Scientist: The target is uncharacterized protein AF_1994 from Archaeoglobus fulgidus: SVTVGHTTVYYTNVPDAKAEVLAGYLQEEFGFTSDTDILLSMSGNEYEVRIPSSYSSPSEVEESFKVYFALLASRVSEEVFFGSPVKLVLVTHQNDELFAVKNQYSFEKAGRVFVYFKGVDREQAFNLANYLESLVGENYDWDVIFEQSEGVYHVVPFVGINDASELTPEMENSYQSMATELEDVLGGDVVVHLVNFEGYEVAAFEG

The starting nanobody, numbered sequentially along its chain, is: QGQLVESGGGLVQPGGSLRLSCADAGSTFTSYYMAWYRQAPGKERELVARITSGDSTNYADFVKGRFTISRDNAKSTLYLQMNSLKPEDTAMYYCARVRYSGSSFGYDYWGQGTRVTVSA

Modelled complex:
Amino acid sequence: SVTVGHTTVYYTNVPDAKAEVLAGYLQEEFGFTSDTDILLSMSGNEYEVRIPSSYSSPSEVEESFKVYFALLASRVSEEVFFGSPVKLVLVTHQNDELFAVKNQYSFEKAGRVFVYFKGVDREQAFNLANYLESLVGENYDWDVIFEQSEGVYHVVPFVGINDASELTPEMENSYQSMATELEDVLGGDVVVHLVNFEGYEVAAFEG
Amino acid sequence: QGQLVESGGGLVQPGGSLRLSCADAGSTFTSYYMAWYRQAPGKERELVARITSGDSTNYADFVKGRFTISRDNAKSTLYLQMNSLKPEDTAMYYCARVRYSGSSFGYDYWGQGTRVTVSA
């Protein structure tokens, strides 16, 4: 096993250095203050990371946490395992499975703007991250999904509103301007989709 | 450094009022909810009130209309108006940026807190 802070990784079929990077990543991500045991294994080309929690049953896991956990799988894949397939498994303290996700996206960032991308070039994801950071500053936390479908770029920022009834004219103007400017940044047709933290779309803006 | 800074706490008699403030270097592109949490000695931190970027609010049941969360976007400031204070409201009060909920994990960004004491 390997320990960083309060995070101990027990591993099989994984190099020591990878287990240590994972321990450090999860210690920083979750800020564990109590000793926490992570199980890491590899079968074929897929890494499995089992993360204990205080949840007792699947129904206790909030929908917004499931969204977060899915994004984390993509960050772990990219930042720890060089883009290799990753399965994150949320477990009880008795190691009973509560919820599992696999990485769906590659990952790029600028400051604290995190871009989760699929079907687009890494350079475009980097350009998107930099553009968004230029709008909000280097200390602004923002998760954004970025993909291409049928010749259209889909930019999906997570936003702090519950539904469409909360949109203000200022928000509409700002996101419409963003959609328009992104067509120049990305070199094609763009739709910006605002999603809430449960993953439901609340508005869309065509560039 | 987008650090949250709370103020406005203090000592007050039961039935009194306080207004807590939280300075946040905000943007028109808000990617989080804002919230107030509290933690009494020997107890776990609990949600008091939450406000979305569209000004939709939620309150814990114990608030029962006594507190009001609001914000002023021009000043990048979050407020908690607390009226009809009770000794049970004695706690450290924290401003937070909240995104994904997770009762087993603390990944919200927190301020340092401001103390409220309600003493007979």

Colleague: All the complexes are models, and their binding outcomes are predicted rather than measured.

Scientist: What does p.Thr30Ser/p.Ser103Thr/p.Ser104Pro do to the binder? In CDR1, Thr30 shares a backbone hydrogen bond with target Gly160. In CDR3, Ser103 grazes target Tyr55 and Glu62, and Ser104 rests against that tyrosine.

Colleague: Computed binding goes down sharply, so the start remains our reference. No reliable pose emerges, leaving no contacts to explain it. Proline may force an unsuitable bend at 104, but that is a guess.

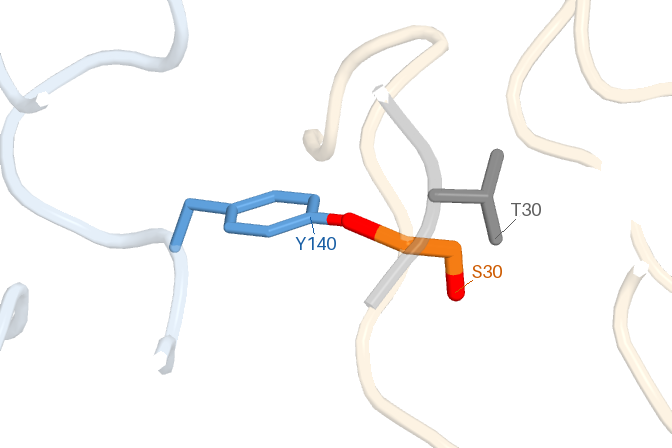
Binder p.Thr30Ser beside target Tyr140, with the old side chain gray, the new one orange and the target blue. These views use one predicted model apiece and draw its polar contacts as dashes; a bond that most other predictions lack is treated as absent in the text.

Scientist: And p.Thr30Ser/p.Phe105Tyr? Thr30 bonds to target Gly160, while CDR3's Phe105 sits among target Phe30, Phe32, Ile51, Ser53, Phe65 and Leu90.

Colleague: Predicted binding probably weakens, and the reference stays. Ser30 keeps its bond and touches target Met171. Tyr105 hydrogen-bonds to the backbone of target Pro52 and Ser53 but leaves Ile51, Phe65 and Leu90. Accommodating a hydroxyl may cost hydrophobic packing.

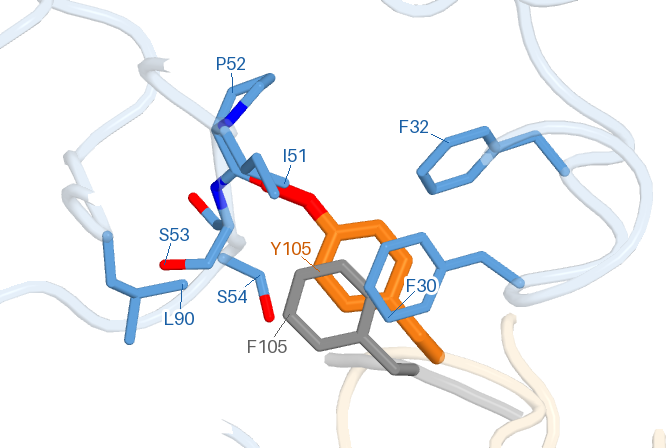
Binder p.Phe105Tyr among target Phe30, Phe32, Pro52, Ser53 and Leu90.

Scientist: What about p.Ser101Pro/p.Tyr107Thr in CDR3? Ser101 touches target Glu62 and bonds through its backbone to target Ser64. Tyr107 leans on target Phe65.

Colleague: This pair is expected to enhance affinity and becomes the reference. Pro101 keeps the backbone bond and meets target Phe197, while Thr107 has no lasting contact. Proline may stiffen the loop and offer the aromatic ring a nonpolar surface, though either mutation could contribute.

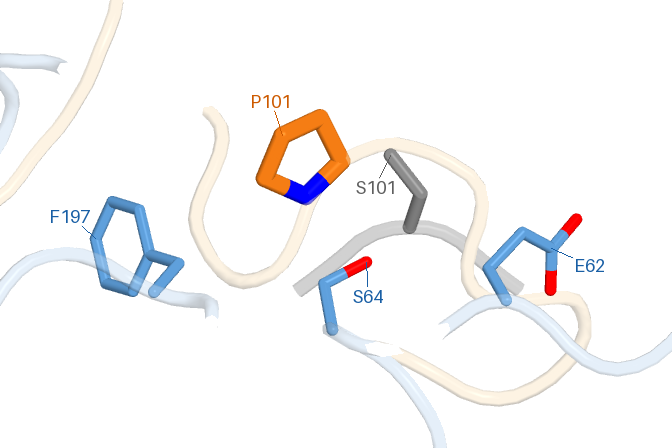
Binder p.Ser101Pro with target Glu62, Ser64 and Phe197.

Scientist: Next is p.Thr30Ala/p.Pro101Ser/p.Thr107Tyr. Thr30 now contacts target Gly160 and Met171, Pro101 contacts target Ser64 and Phe197, and Thr107 has no regular partner.

Colleague: That is predicted to weaken binding and is dropped. Ala30 adds a backbone bond to target Tyr140, and Tyr107 reaches target Tyr68, but Ser101 loses target Phe197. Undoing the previous round plausibly explains the decline, although alanine's effect isn't isolated.

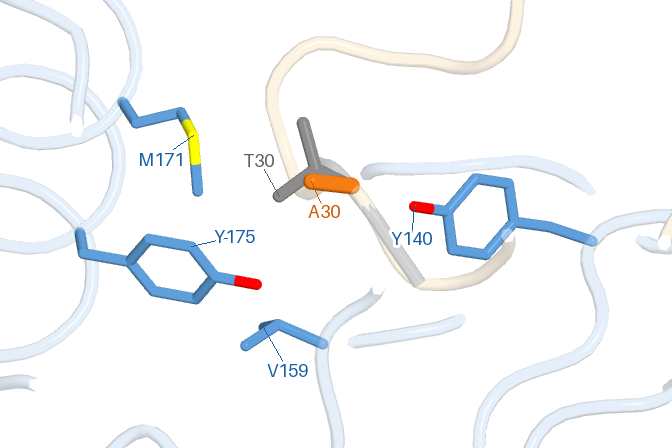
Binder p.Thr30Ala with target Tyr140, Val159, Met171 and Tyr175.

Scientist: How about p.Thr30Ser/p.Ser104Arg? Thr30 has those same partners, and Ser104 lies against target Tyr55.

Colleague: Computed binding is about level, so the reference holds. Ser30 gains a backbone bond to target Tyr140 as binder Phe29 shifts its own from there to target Tyr175. Arg104 only skims target Ser54 and Tyr55, and binder Ser56 loses a bond to target Glu166. Gains and losses may cancel.

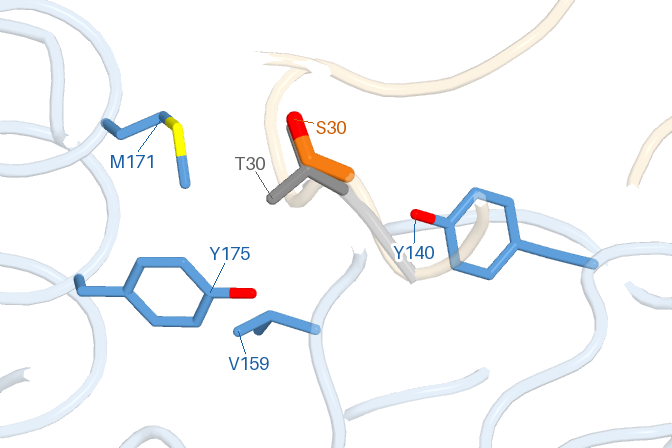
Binder p.Thr30Ser with target Tyr140, Val159, Met171 and Tyr175.

Scientist: In CDR2, binder Ser53 pairs backbone to backbone with target Gly160. What does p.Ser53Thr do?

Colleague: Expected affinity is essentially unchanged, and serine stays. Thr53 keeps the pairing, adds another bond to that glycine's backbone and touches target Ile161. There seems to be room for a methyl group, but little benefit.

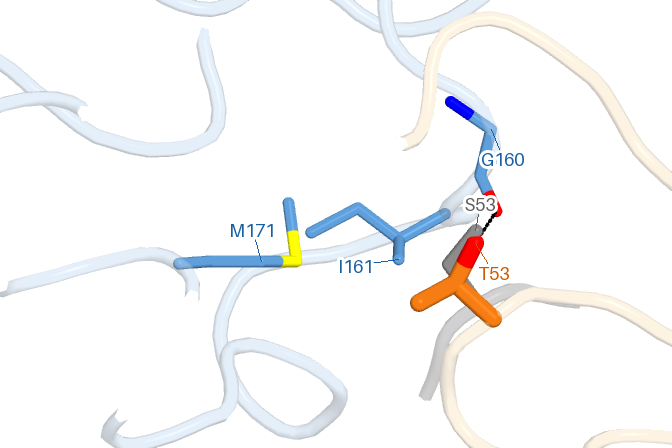
Binder p.Ser53Thr beside target Gly160, Ile161 and Met171.

Scientist: And p.Thr30Ser alone, where threonine contacts target Gly160 and Met171?

Colleague: Computed binding goes up slightly, making this the reference. Ser30 retains both contacts and adds the backbone bond to target Tyr140, while binder Phe29 again switches to target Tyr175. Binder Ser56 and Tyr100 gain contacts with target Glu166 and Leu71, respectively. Removing the branch may let CDR1 settle, a small benefit that accompanying mutations could mask.

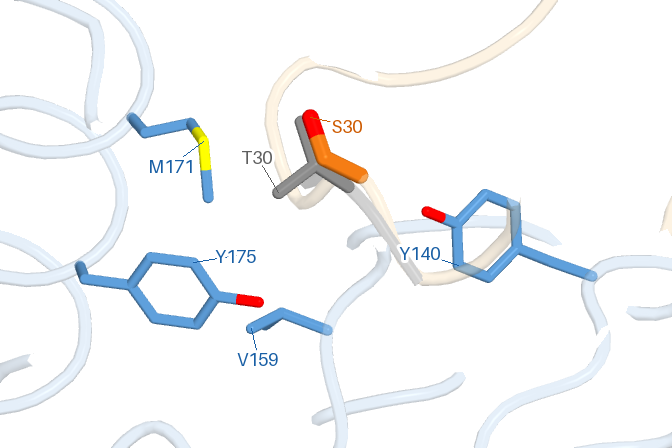
Binder p.Thr30Ser amid target Tyr140, Val159, Met171 and Tyr175.

Scientist: What of p.Thr28Pro/p.Pro101Arg/p.Ser104Thr? CDR1's Thr28 touches target Glu170 and hydrogen-bonds to target Ser174. Pro101 contacts target Ser64 and Phe197, and Ser104 now just brushes target Ser54 and Tyr55.

Colleague: The combination is expected to reduce affinity and isn't kept. Pro28 only grazes target Met171 and Ser174, and neither Arg101 nor Thr104 finds a stable partner. Replacing compact proline with long, charged arginine may unseat CDR3.

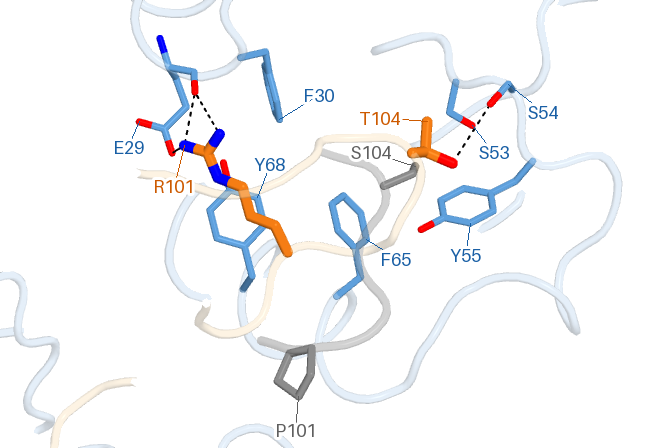
Binder p.Pro101Arg/p.Ser104Thr near target Tyr55, Phe65 and Tyr68, with the old binder overlaid on the new pose.

Scientist: Then p.Thr28Pro/p.Ser103Gly/p.Ser104Arg? Thr28 again starts against target Glu170 and Ser174. Both serines lightly touch target Tyr55, with Ser103 also near target Glu62.

Colleague: This is predicted to strengthen binding slightly and becomes the reference. Pro28 lies against both helix residues without the hydrogen bond. Gly103 makes only glancing contacts, and Arg104 settles on target Tyr55. Glycine's flexibility might help arginine reach the ring, but the credit can't be divided.

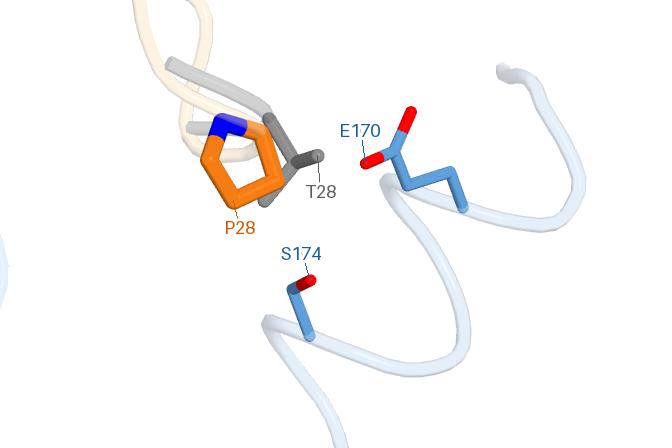
Binder p.Thr28Pro beside target Glu170 and Ser174.

Scientist: What happens with p.Gly102Ser/p.Gly106Thr in CDR3? Gly102's backbone bonds to target Tyr55, and Gly106 skims target Glu29 and Phe30.

Colleague: Computed binding hardly moves, so both glycines stay. Ser102 bonds to target Tyr55 and touches target Phe65, while Thr106 scarcely reaches target Phe30. Binder Arg104 also gains a bond to target Ser54. The added contacts don't explain the flat result.

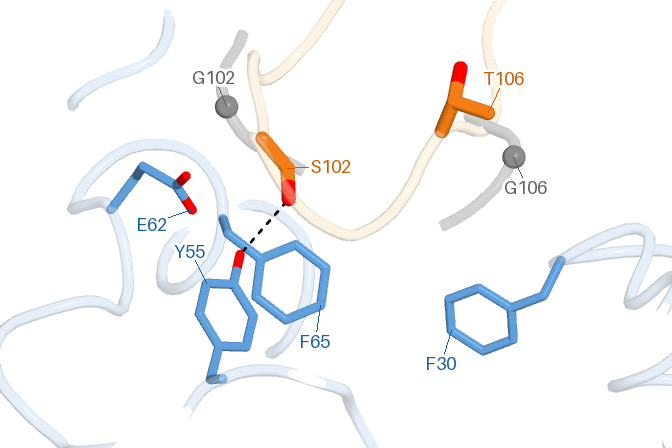
Binder p.Gly102Ser/p.Gly106Thr with target Phe30, Tyr55, Glu62 and Phe65.

Scientist: And p.Pro101Ala/p.Gly103Ser/p.Arg104Ser? Pro101 meets target Ser64 and Phe197, Gly103 brushes target Tyr55, Glu62 and Phe65, and Arg104 rests on that tyrosine.

Colleague: Computed binding goes down, and the reference stands. Ala101 keeps the backbone bond but trades target Phe197 for Glu62. Neither serine holds a contact, and binder Phe105 loses target Leu90. The loop appears less well seated, possibly for want of proline.

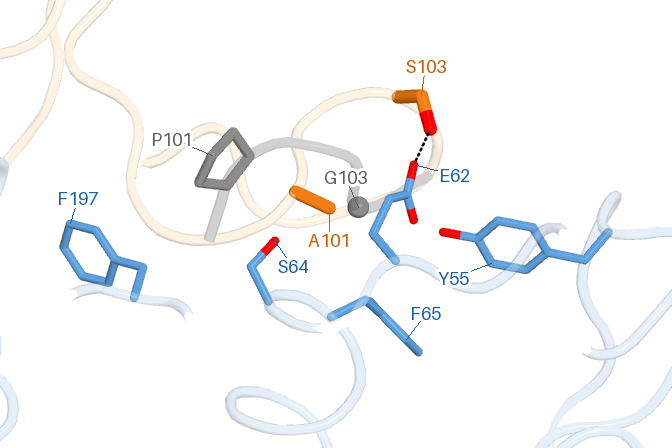
Binder p.Pro101Ala/p.Gly103Ser with target Tyr55, Glu62, Ser64, Phe65 and Phe197.

Scientist: How does p.Ser27Asp/p.Gly106Thr fare? CDR1's Ser27 lies against target Tyr140, and Gly106 grazes target Glu29 and Phe30.

Colleague: Predicted affinity stays about the same, and neither mutation is adopted. Asp27 hydrogen-bonds to target Tyr140 and Thr106 meets target Tyr68, but binder Phe29 loses target Met178. New contacts may simply offset lost ones.

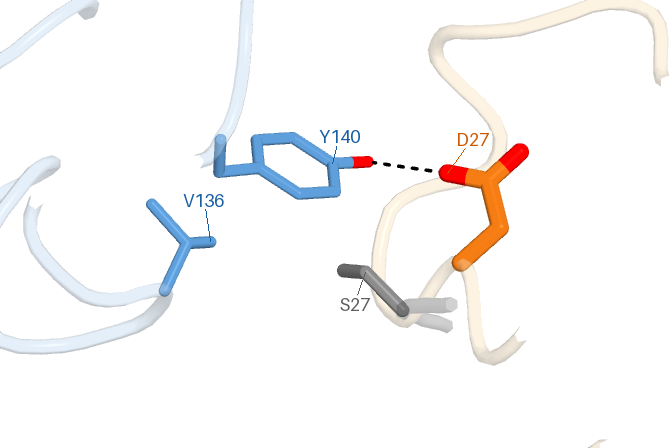
Binder p.Ser27Asp near target Val136 and Tyr140.

Scientist: CDR3's Arg99 forms a salt bridge with target Asp143 and lies against target Asp141 and Phe197. What about p.Arg99Val?

Colleague: It is expected to reduce affinity greatly, so arginine stays. Val99 keeps both packing partners but cannot form the salt bridge, and binder Ser30 and Ser56 each lose a backbone bond. With only one mutation, the missing charge pair is the likeliest cause.

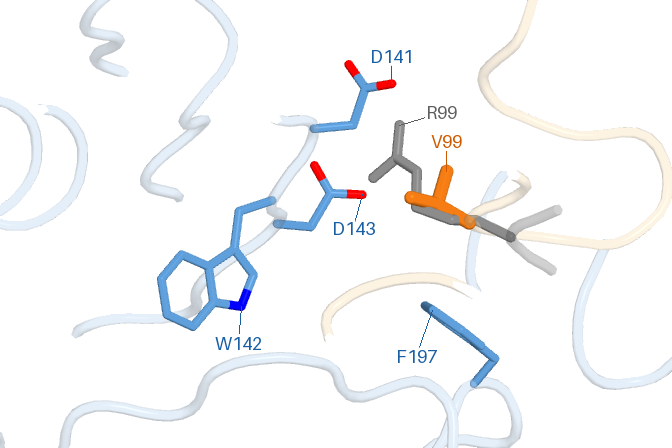
Binder p.Arg99Val with target Asp141, Trp142, Asp143 and Phe197.

Scientist: And p.Gly102Ser/p.Gly103Asp/p.Gly106Thr? Gly102 bonds to target Tyr55, Gly103 skims target Tyr55, Glu62 and Phe65, and Gly106 brushes target Glu29 and Phe30.

Colleague: Computed binding goes up slightly, giving a new reference. Ser102 bonds to target Tyr55 and Glu62, Asp103's backbone bonds to the same glutamate, and Thr106 remains marginal. Without aspartate, the other two mutations are neutral, so it seems to tip the balance here. The hydrogen bonds may outweigh repulsion between the neighboring acids.

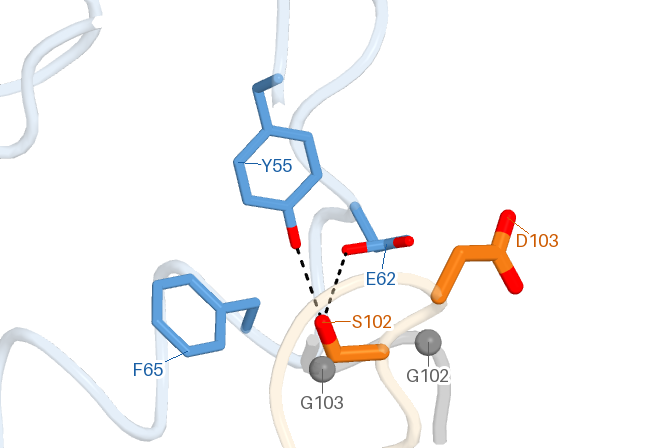
Binder p.Gly102Ser/p.Gly103Asp with target Tyr55, Glu62 and Phe65.

Scientist: What does p.Pro101Thr do? Pro101 now nestles against target Ser64 and Phe197, keeping its backbone bond to the serine.

Colleague: It is predicted to weaken binding greatly, and proline stays. Thr101 adds a hydrogen bond to target Ser64 but loses both packing contacts, while binder Tyr100 leaves target Val67. Serine, arginine and alanine at 101 also lack the contact with target Phe197, suggesting that proline's shape and rigidity matter more than an extra bond.

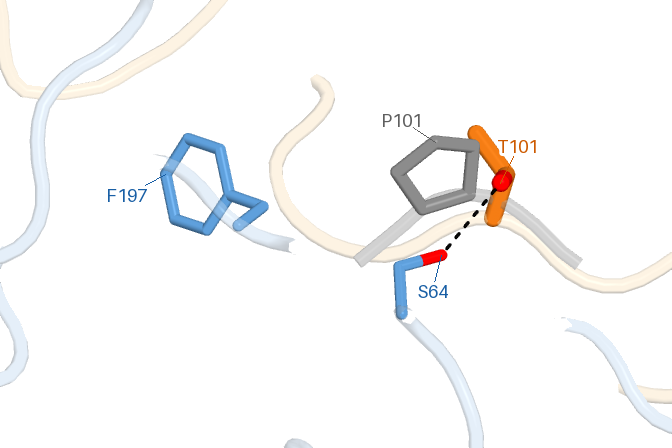
Binder p.Pro101Thr beside target Ser64 and Phe197.

Scientist: Which design is best overall?

Colleague: The one carrying p.Thr28Pro/p.Thr30Ser/p.Ser101Pro/p.Gly102Ser/p.Ser103Asp/p.Ser104Arg/p.Gly106Thr/p.Tyr107Thr. Its interface is confidently modelled, and its predicted binding is far stronger than the start's. Its sequence is: QGQLVESGGGLVQPGGSLRLSCADAGSPFSSYYMAWYRQAPGKERELVARITSGDSTNYADFVKGRFTISRDNAKSTLYLQMNSLKPEDTAMYYCARVRYPSDRFTTDYWGQGTRVTVSA

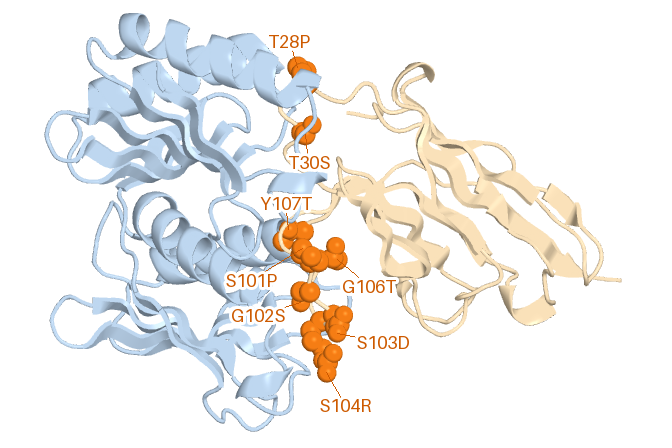
The final complex, with the target pale blue, the binder pale orange and side chains that differ from the start as orange spheres.

Scientist: So what does this target want from a binder?

Colleague: The predictions most clearly favor arginine at binder position 99, paired with target Asp143, and proline at 101, against target Ser64 and Phe197. Phenylalanine at 105 probably suits its hydrophobic pocket better than tyrosine.

Two binder aromatics also pack extensively in the models, though neither is varied: Phe29 against target Leu135, Trp142 and Tyr175, and Tyr100 against target Tyr68, Leu71 and Phe197. Binder positions 30 and 53 hold target Gly160 through their backbones, with serine slightly favored at 30 and either serine or threonine acceptable at 53.

Smaller predicted gains come from combinations that put binder Pro28 against target Glu170 and Ser174, and binder Ser102, Asp103 and Arg104 around target Tyr55 and Glu62. The predictions argue against removing the salt bridge, replacing proline at 101, trading nonpolar packing for a hydroxyl's hydrogen bond and, less certainly, placing proline at 104.